A minibinder for a Verrucomicrobiota DUF721 protein

A phenylalanine sits at the start of a helix in the target, a DUF721 domain-containing protein from a Verrucomicrobiota bacterium, and the starting design gathers side chains around its ring. That design is a minibinder of 75 residues in three helices. Every structure and verdict on binding here is predicted, and none has been measured.

Target sequence: MAYENGVDWRPLAPEARGRFRTFPDAVRAAFKELYREQNPFFAQIVDRWGELFPQLRARPLRFEDGVLYLAVRNAPTAFGVRPKLAGVRRVLSALPGAPADIKVKLEICAC

Starting design: SEDELLEEVEMVADASSASQLLRLARTLREAYVEIAAAQLDGEQLRSDARTFRKVMAILERGIARKEEEERRAAQ

The two are predicted to dock like this:
Amino acid sequence: MAYENGVDWRPLAPEARGRFRTFPDAVRAAFKELYREQNPFFAQIVDRWGELFPQLRARPLRFEDGVLYLAVRNAPTAFGVRPKLAGVRRVLSALPGAPADIKVKLEICAC
Amino acid sequence: SEDELLEEVEMVADASSASQLLRLARTLREAYVEIAAAQLDGEQLRSDARTFRKVMAILERGIARKEEEERRAAQ
């Protein structure tokens, strides 16, 4: 309990900051996340994507914290791919080096 | 230093797929908008804007190069 001038000066918990003071700091943080995405398991997924999912209208975007993000072109494609995600997760869980509890999510890529 | 940061961005662009670079560019653009909106120091604001432009230029060139490489590899 921190105290000063008759009031309780308990230190406030540090803010859970999702933002950065300078742009270089944001770049460095983003690199750490990207380096995590480039792990051997994700590299295997990218390498073998066409072999594993030749008919799927999606491509691997990144893999972080157990979640594989797939890029789809637009909302109609996302609706066509969404029912297949359980099968994608099952195939990925069987690969060498698969982490436990893989999740798969879709992102629409406007580019 | 800025030069060391930009060199690392070049290496990341070489090592990453087009999709990874597109995600990175979006993340950094969003972060820059937030940082700039909160910044009260004019010199830091100008410095961040300069660095942002240089980083985005490297990423945009990298995206174009990787999309070309991926297109050729598909054939």

The phenylalanine is target F23, met by the binder's second and third helices. The binder's first helix lies against target P24, V27, F31 and Y35. Each step applies one or two swaps to the best design so far.

The first step pairs L28V with I35N in the binder's second helix, where L28 rests on target F23 and V27, and I35 on target F20 and T22. Predicted affinity decreases sharply. The variant has no reliable placement on the target. Both swaps remove nonpolar surface near F23, a plausible cause, but their effects cannot be separated.

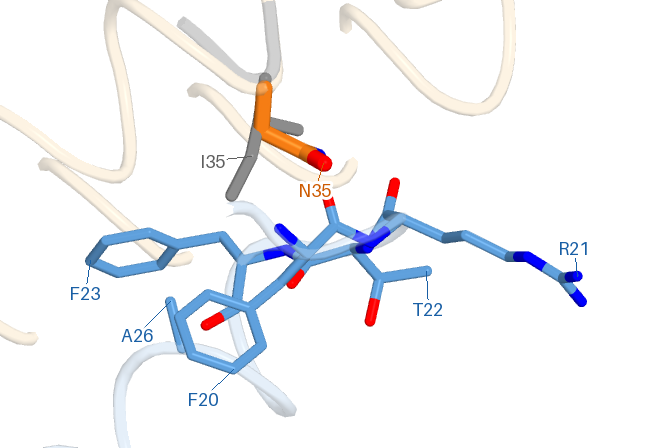
I35N overlaid on the earlier pose near target F20, T22 and F23, with the old side chain gray, the new one orange and target residues blue. Only one of the repeated predictions is pictured each time, with dashes for its possible hydrogen bonds; the text follows the consensus of the predictions, so the two can differ.

L28P alone replaces the same leucine against target F23 and V27. This design scores far below the start, and its pose is uncertain. Proline lacks the backbone NH that a helix needs, so it probably distorts the second helix as well as giving up the leucine's packing.

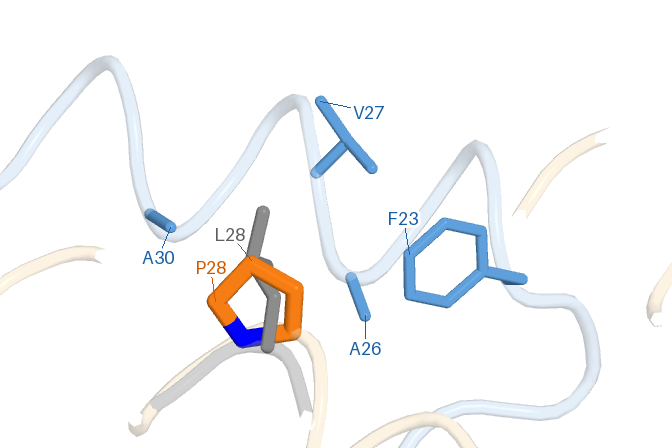
L28P overlaid on the earlier pose, with target F23 and V27.

Q20L changes a second-helix glutamine that lies against target L34. Predicted affinity holds about level, and the swap is not kept. The leucine touches target L34 and Q38, and binder R23 meets target L12, but these additions seem to count for little.

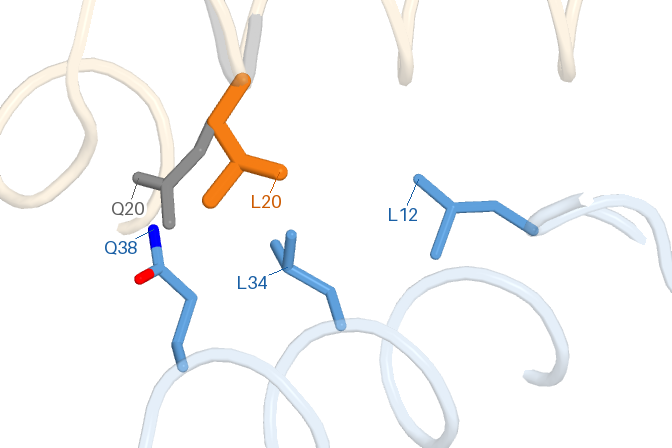
Q20L near target L12, L34 and Q38, with the old binder overlaid on the new pose.

I35F puts an aromatic ring where the binder's isoleucine meets target F20 and T22. The result is expected to be a much weaker binder. No dependable pose emerges. Since phenylalanine is also hydrophobic, the likely problem is its size or shape.

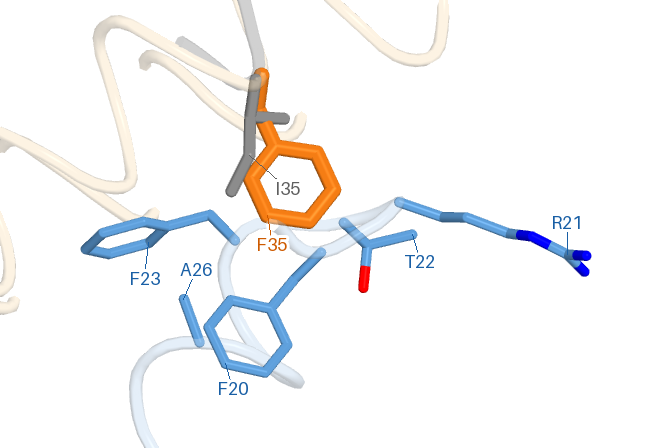
I35F overlaid on the earlier pose, with target F20, T22 and F23.

The next step combines E8F and R26T. In the binder's first helix, E8 leans on target F31 and hydrogen bonds to target Y35, while R26, in its second, has no regular partner. The pair is predicted to be harmful, and the binder's position becomes unclear. Losing the glutamate's hydrogen bond is a reasonable suspect, though R26T may contribute.

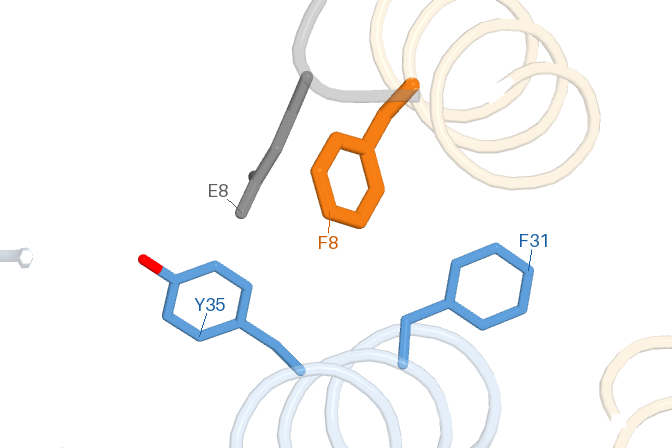
E8F beside target F31 and Y35.

D48W replaces a third-helix aspartate that touches target T22 and F23 and hydrogen bonds to the F23 backbone. The variant is inferior by the score, with no trustworthy pose. Aspartate suits the exposed backbone NH groups at the start of a helix, and a bulky tryptophan presumably cannot fill that role.

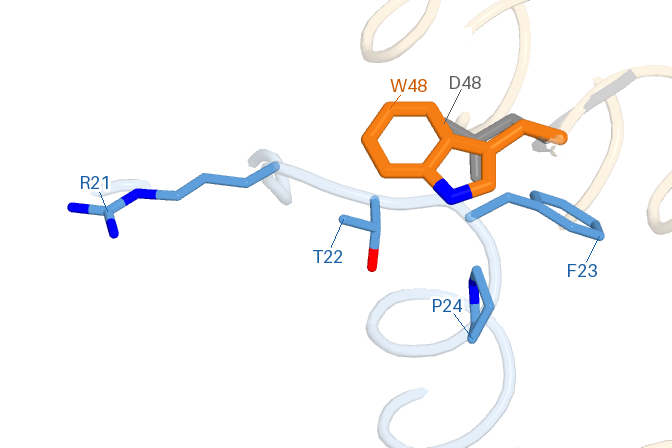
D48W overlaid on the earlier pose, with target T22, F23 and P24.

S16Y enlarges a serine in the loop after the binder's first helix, where it only grazes target L34 and Q38. Predicted affinity increases, making this the best design so far. The tyrosine lies against target L34, Y35 and Q38, and binder M11 gains contact with target R59. The ring probably covers surface that serine was too short to reach.

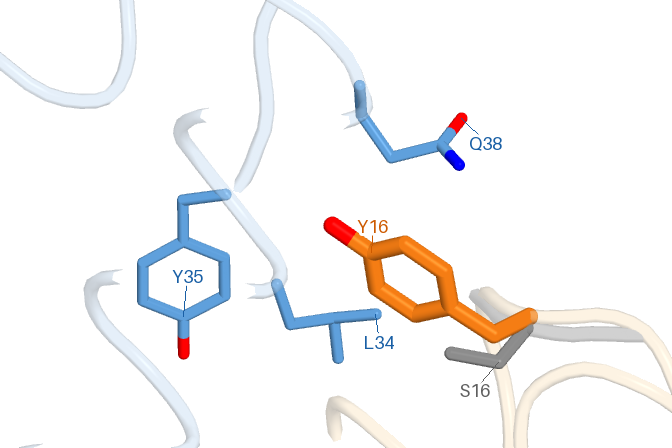
S16Y near target L34, Y35 and Q38, with the old binder overlaid on the new pose.

With Y16 in place, E30R reverses a second-helix charge that has no lasting contact with the target. The swap is predicted to be harmless but no help, and is set aside. The arginine finds no partner either, which may explain the tie. A salt bridge from binder E7 to target R59 disappears at no evident cost.

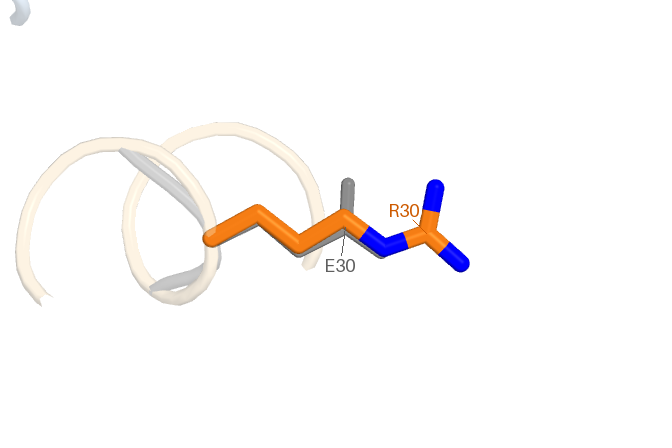
E30R with the old binder overlaid on the new pose and no target residue near enough to draw.

M11L alters a first-helix methionine resting on the target's strand residues R59 and L61. It scores about level with the best design so far, so methionine stays. Leucine touches target L61, A71, C109 and C111, while binder E7 loses its salt bridge to target R59. The gain and loss may offset each other.

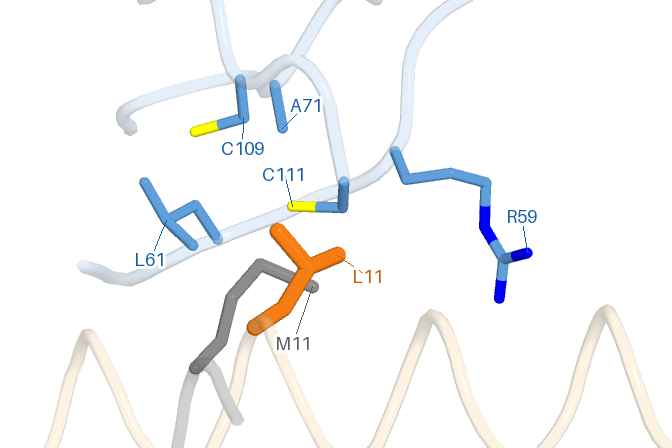
M11L among target R59, L61, A71, C109 and C111.

V55I lengthens a third-helix valine that touches target F23. Predicted affinity is essentially unchanged, and valine is retained. The isoleucine contacts target V27 instead, apparently trading one hydrophobic contact for a similar one.

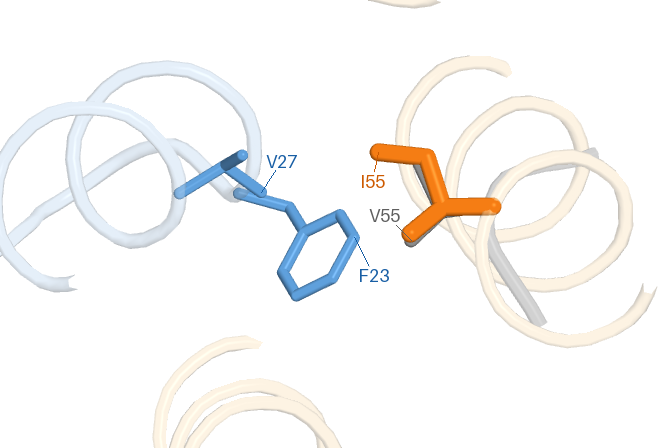
V55I beside target F23 and V27.

E8W and D48Y together replace the binder's acids that hydrogen bond to target Y35 and the target F23 backbone, respectively. This variant is far inferior by the score and cannot be placed with confidence. Neither swap is isolated, but the result fits the earlier suggestion that aromatic rings substitute poorly for these carboxylates.

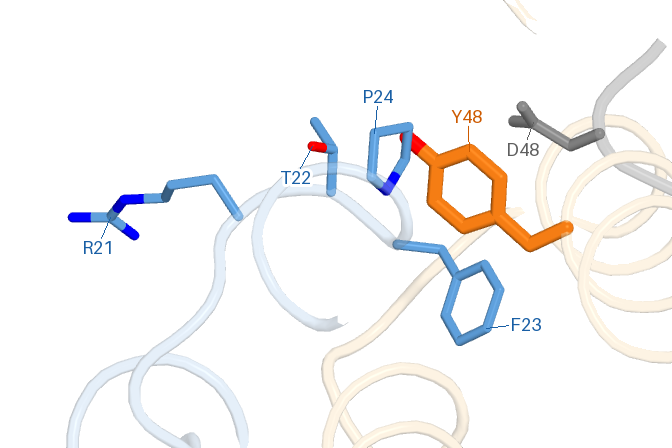
D48Y beside target T22, F23 and P24.

Another step joins E7W with L40A. Binder E7, in the first helix, touches target C111 and forms a salt bridge with target R59, while binder L40 sits in a loop without a consistent contact. The design is expected to be a stronger binder, and both swaps carry forward. The tryptophan spreads over target R59, A71, V72, R73 and C111 and hydrogen bonds to the target C109 backbone. Binder D3 and E8 gain salt bridges to target R73 and R59, respectively, and binder E34 meets target R17. The broad indole and its NH are the likelier source of the gain, although L40A is not tested separately.

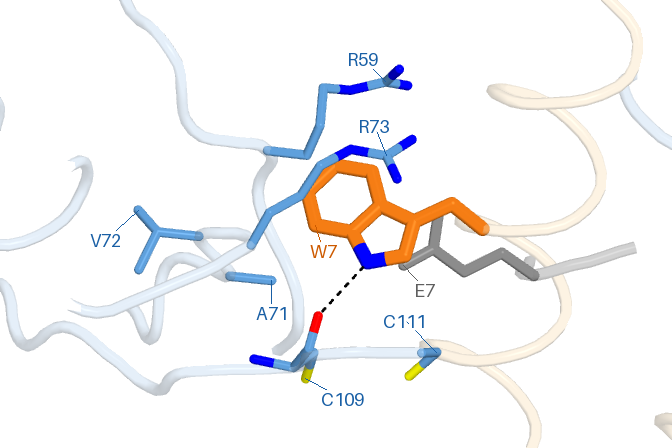
E7W among target R59, A71, V72, R73, C109 and C111.

Q39N shortens a binder loop glutamine that hydrogen bonds to the backbone of target R21. The two designs score about alike, and glutamine remains. Asparagine only brushes R21, suggesting that the bond is dispensable. Binder D14 also ceases to sit near the like charge of target E107, which could mask a small loss.

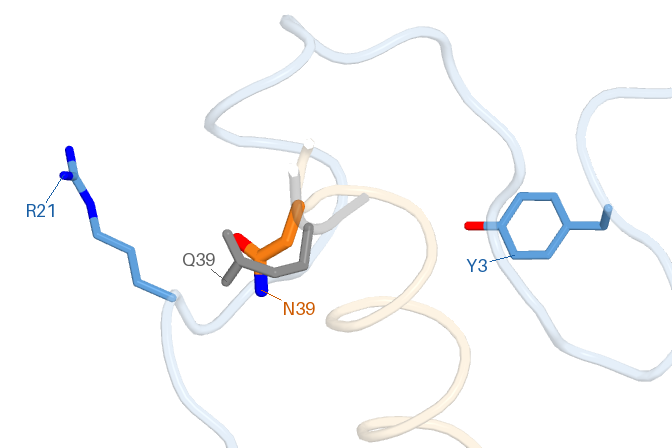
Q39N with target Y3 and R21.

M11L returns in a binder that now carries W7, with the methionine touching target L61, A71 and C109. Here it is predicted to be helpful and is adopted. Leucine keeps those partners and adds target R59, against which binder E8 now also packs, while binder E34 loses a salt bridge to target R17. Since the same swap was neutral earlier, its value seems to depend on its neighbors, perhaps on W7 one helical turn away.

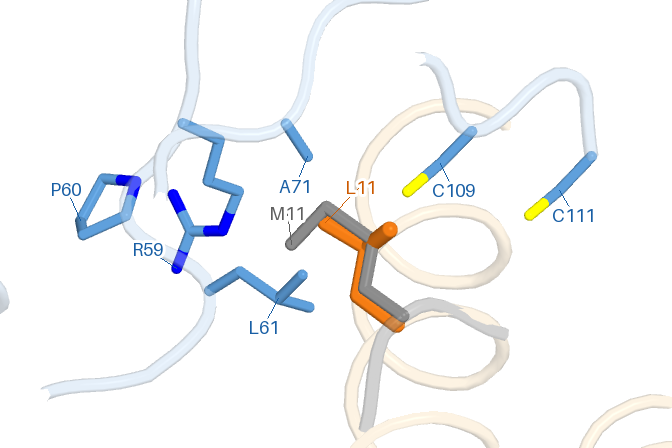
M11L among target R59, L61, A71 and C109.

E30R is also tried again, with the binder's glutamate still lacking a steady partner. Predicted affinity stays about where it was, and the swap is dropped. Arginine again makes no lasting contact, consistent with a position outside the interface.

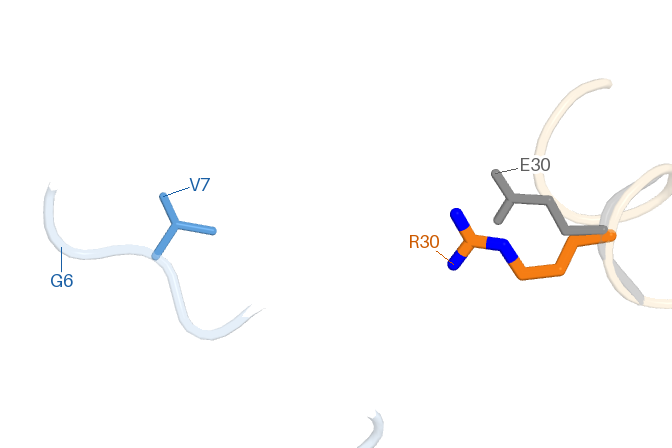
E30R with target G6 and V7.

D14K reverses the charge of a first-helix aspartate lying near target E107. It scores above the best design so far and takes its place. The lysine rests against target C109, and the pairing of like charges is gone. Relief of repulsion probably helps, but that pairing also vanished with Q39N for no net gain, so the positive charge or new packing may matter too.

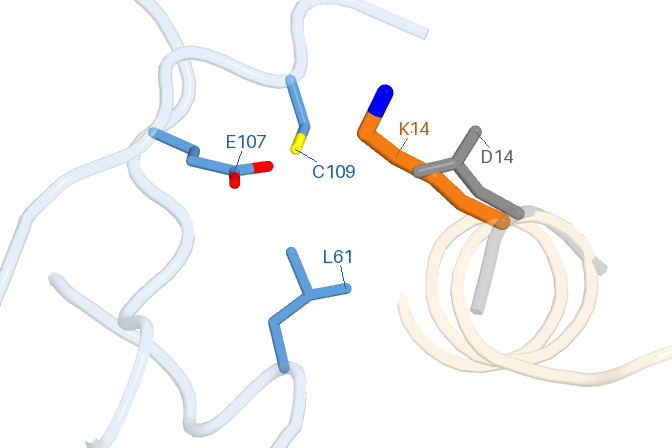
D14K near target L61, E107 and C109.

V12A trims a first-helix valine lying against target F31 and Y35. Predicted affinity decreases steeply, so valine is kept. Alanine reaches only F31, and binder Y16 loses a hydrogen bond to target Q38, although binder R26 gains contact with target W9. The valine likely fills space beside the aromatic rings and helps seat the following loop.

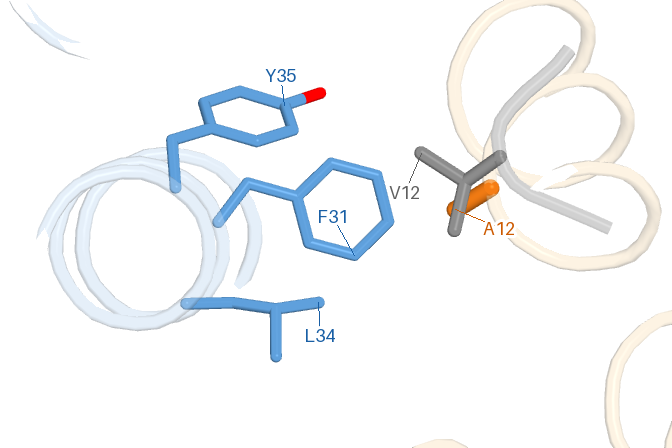
V12A beside target F31, L34 and Y35.

The best design overall carries E7W, M11L, D14K, S16Y and L40A. It is expected to be a much stronger binder than the start, and its interface is predicted with confidence.

Final design: SEDELLWEVELVAKAYSASQLLRLARTLREAYVEIAAAQADGEQLRSDARTFRKVMAILERGIARKEEEERRAAQ

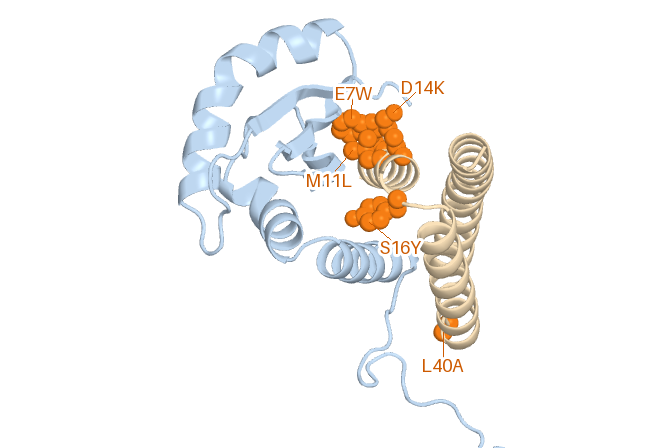
The whole final complex, with the target pale blue, the binder pale orange and the side chains that differ from the start as orange spheres.

The predictions favor a close hydrophobic fit along the target helix. Binder L28, Y32, T51, F52 and V55 surround target F23, binder I35 covers target F20 and T22, and binder V9, V12 and L24 meet target F31. They also favor keeping acids at binder positions 48 and 8, the former for the target F23 backbone and the latter for target Y35 and R59.

The predicted gains lie along the binder's first helix and the loop after it. They point to tyrosine at 16 against target L34, Y35 and Q38, probably tryptophan at 7 with leucine at 11 over the target's strands and cysteines, and lysine in place of aspartate at 14 near target E107. The swaps tried at binder positions 20, 30, 39 and 55 make little difference. The predictions argue against proline at 28, phenylalanine at 35, tryptophan at 48 and alanine at 12. On the less direct evidence of paired swaps, they also discourage valine at 28, asparagine at 35, tyrosine at 48 and aromatic rings at 8.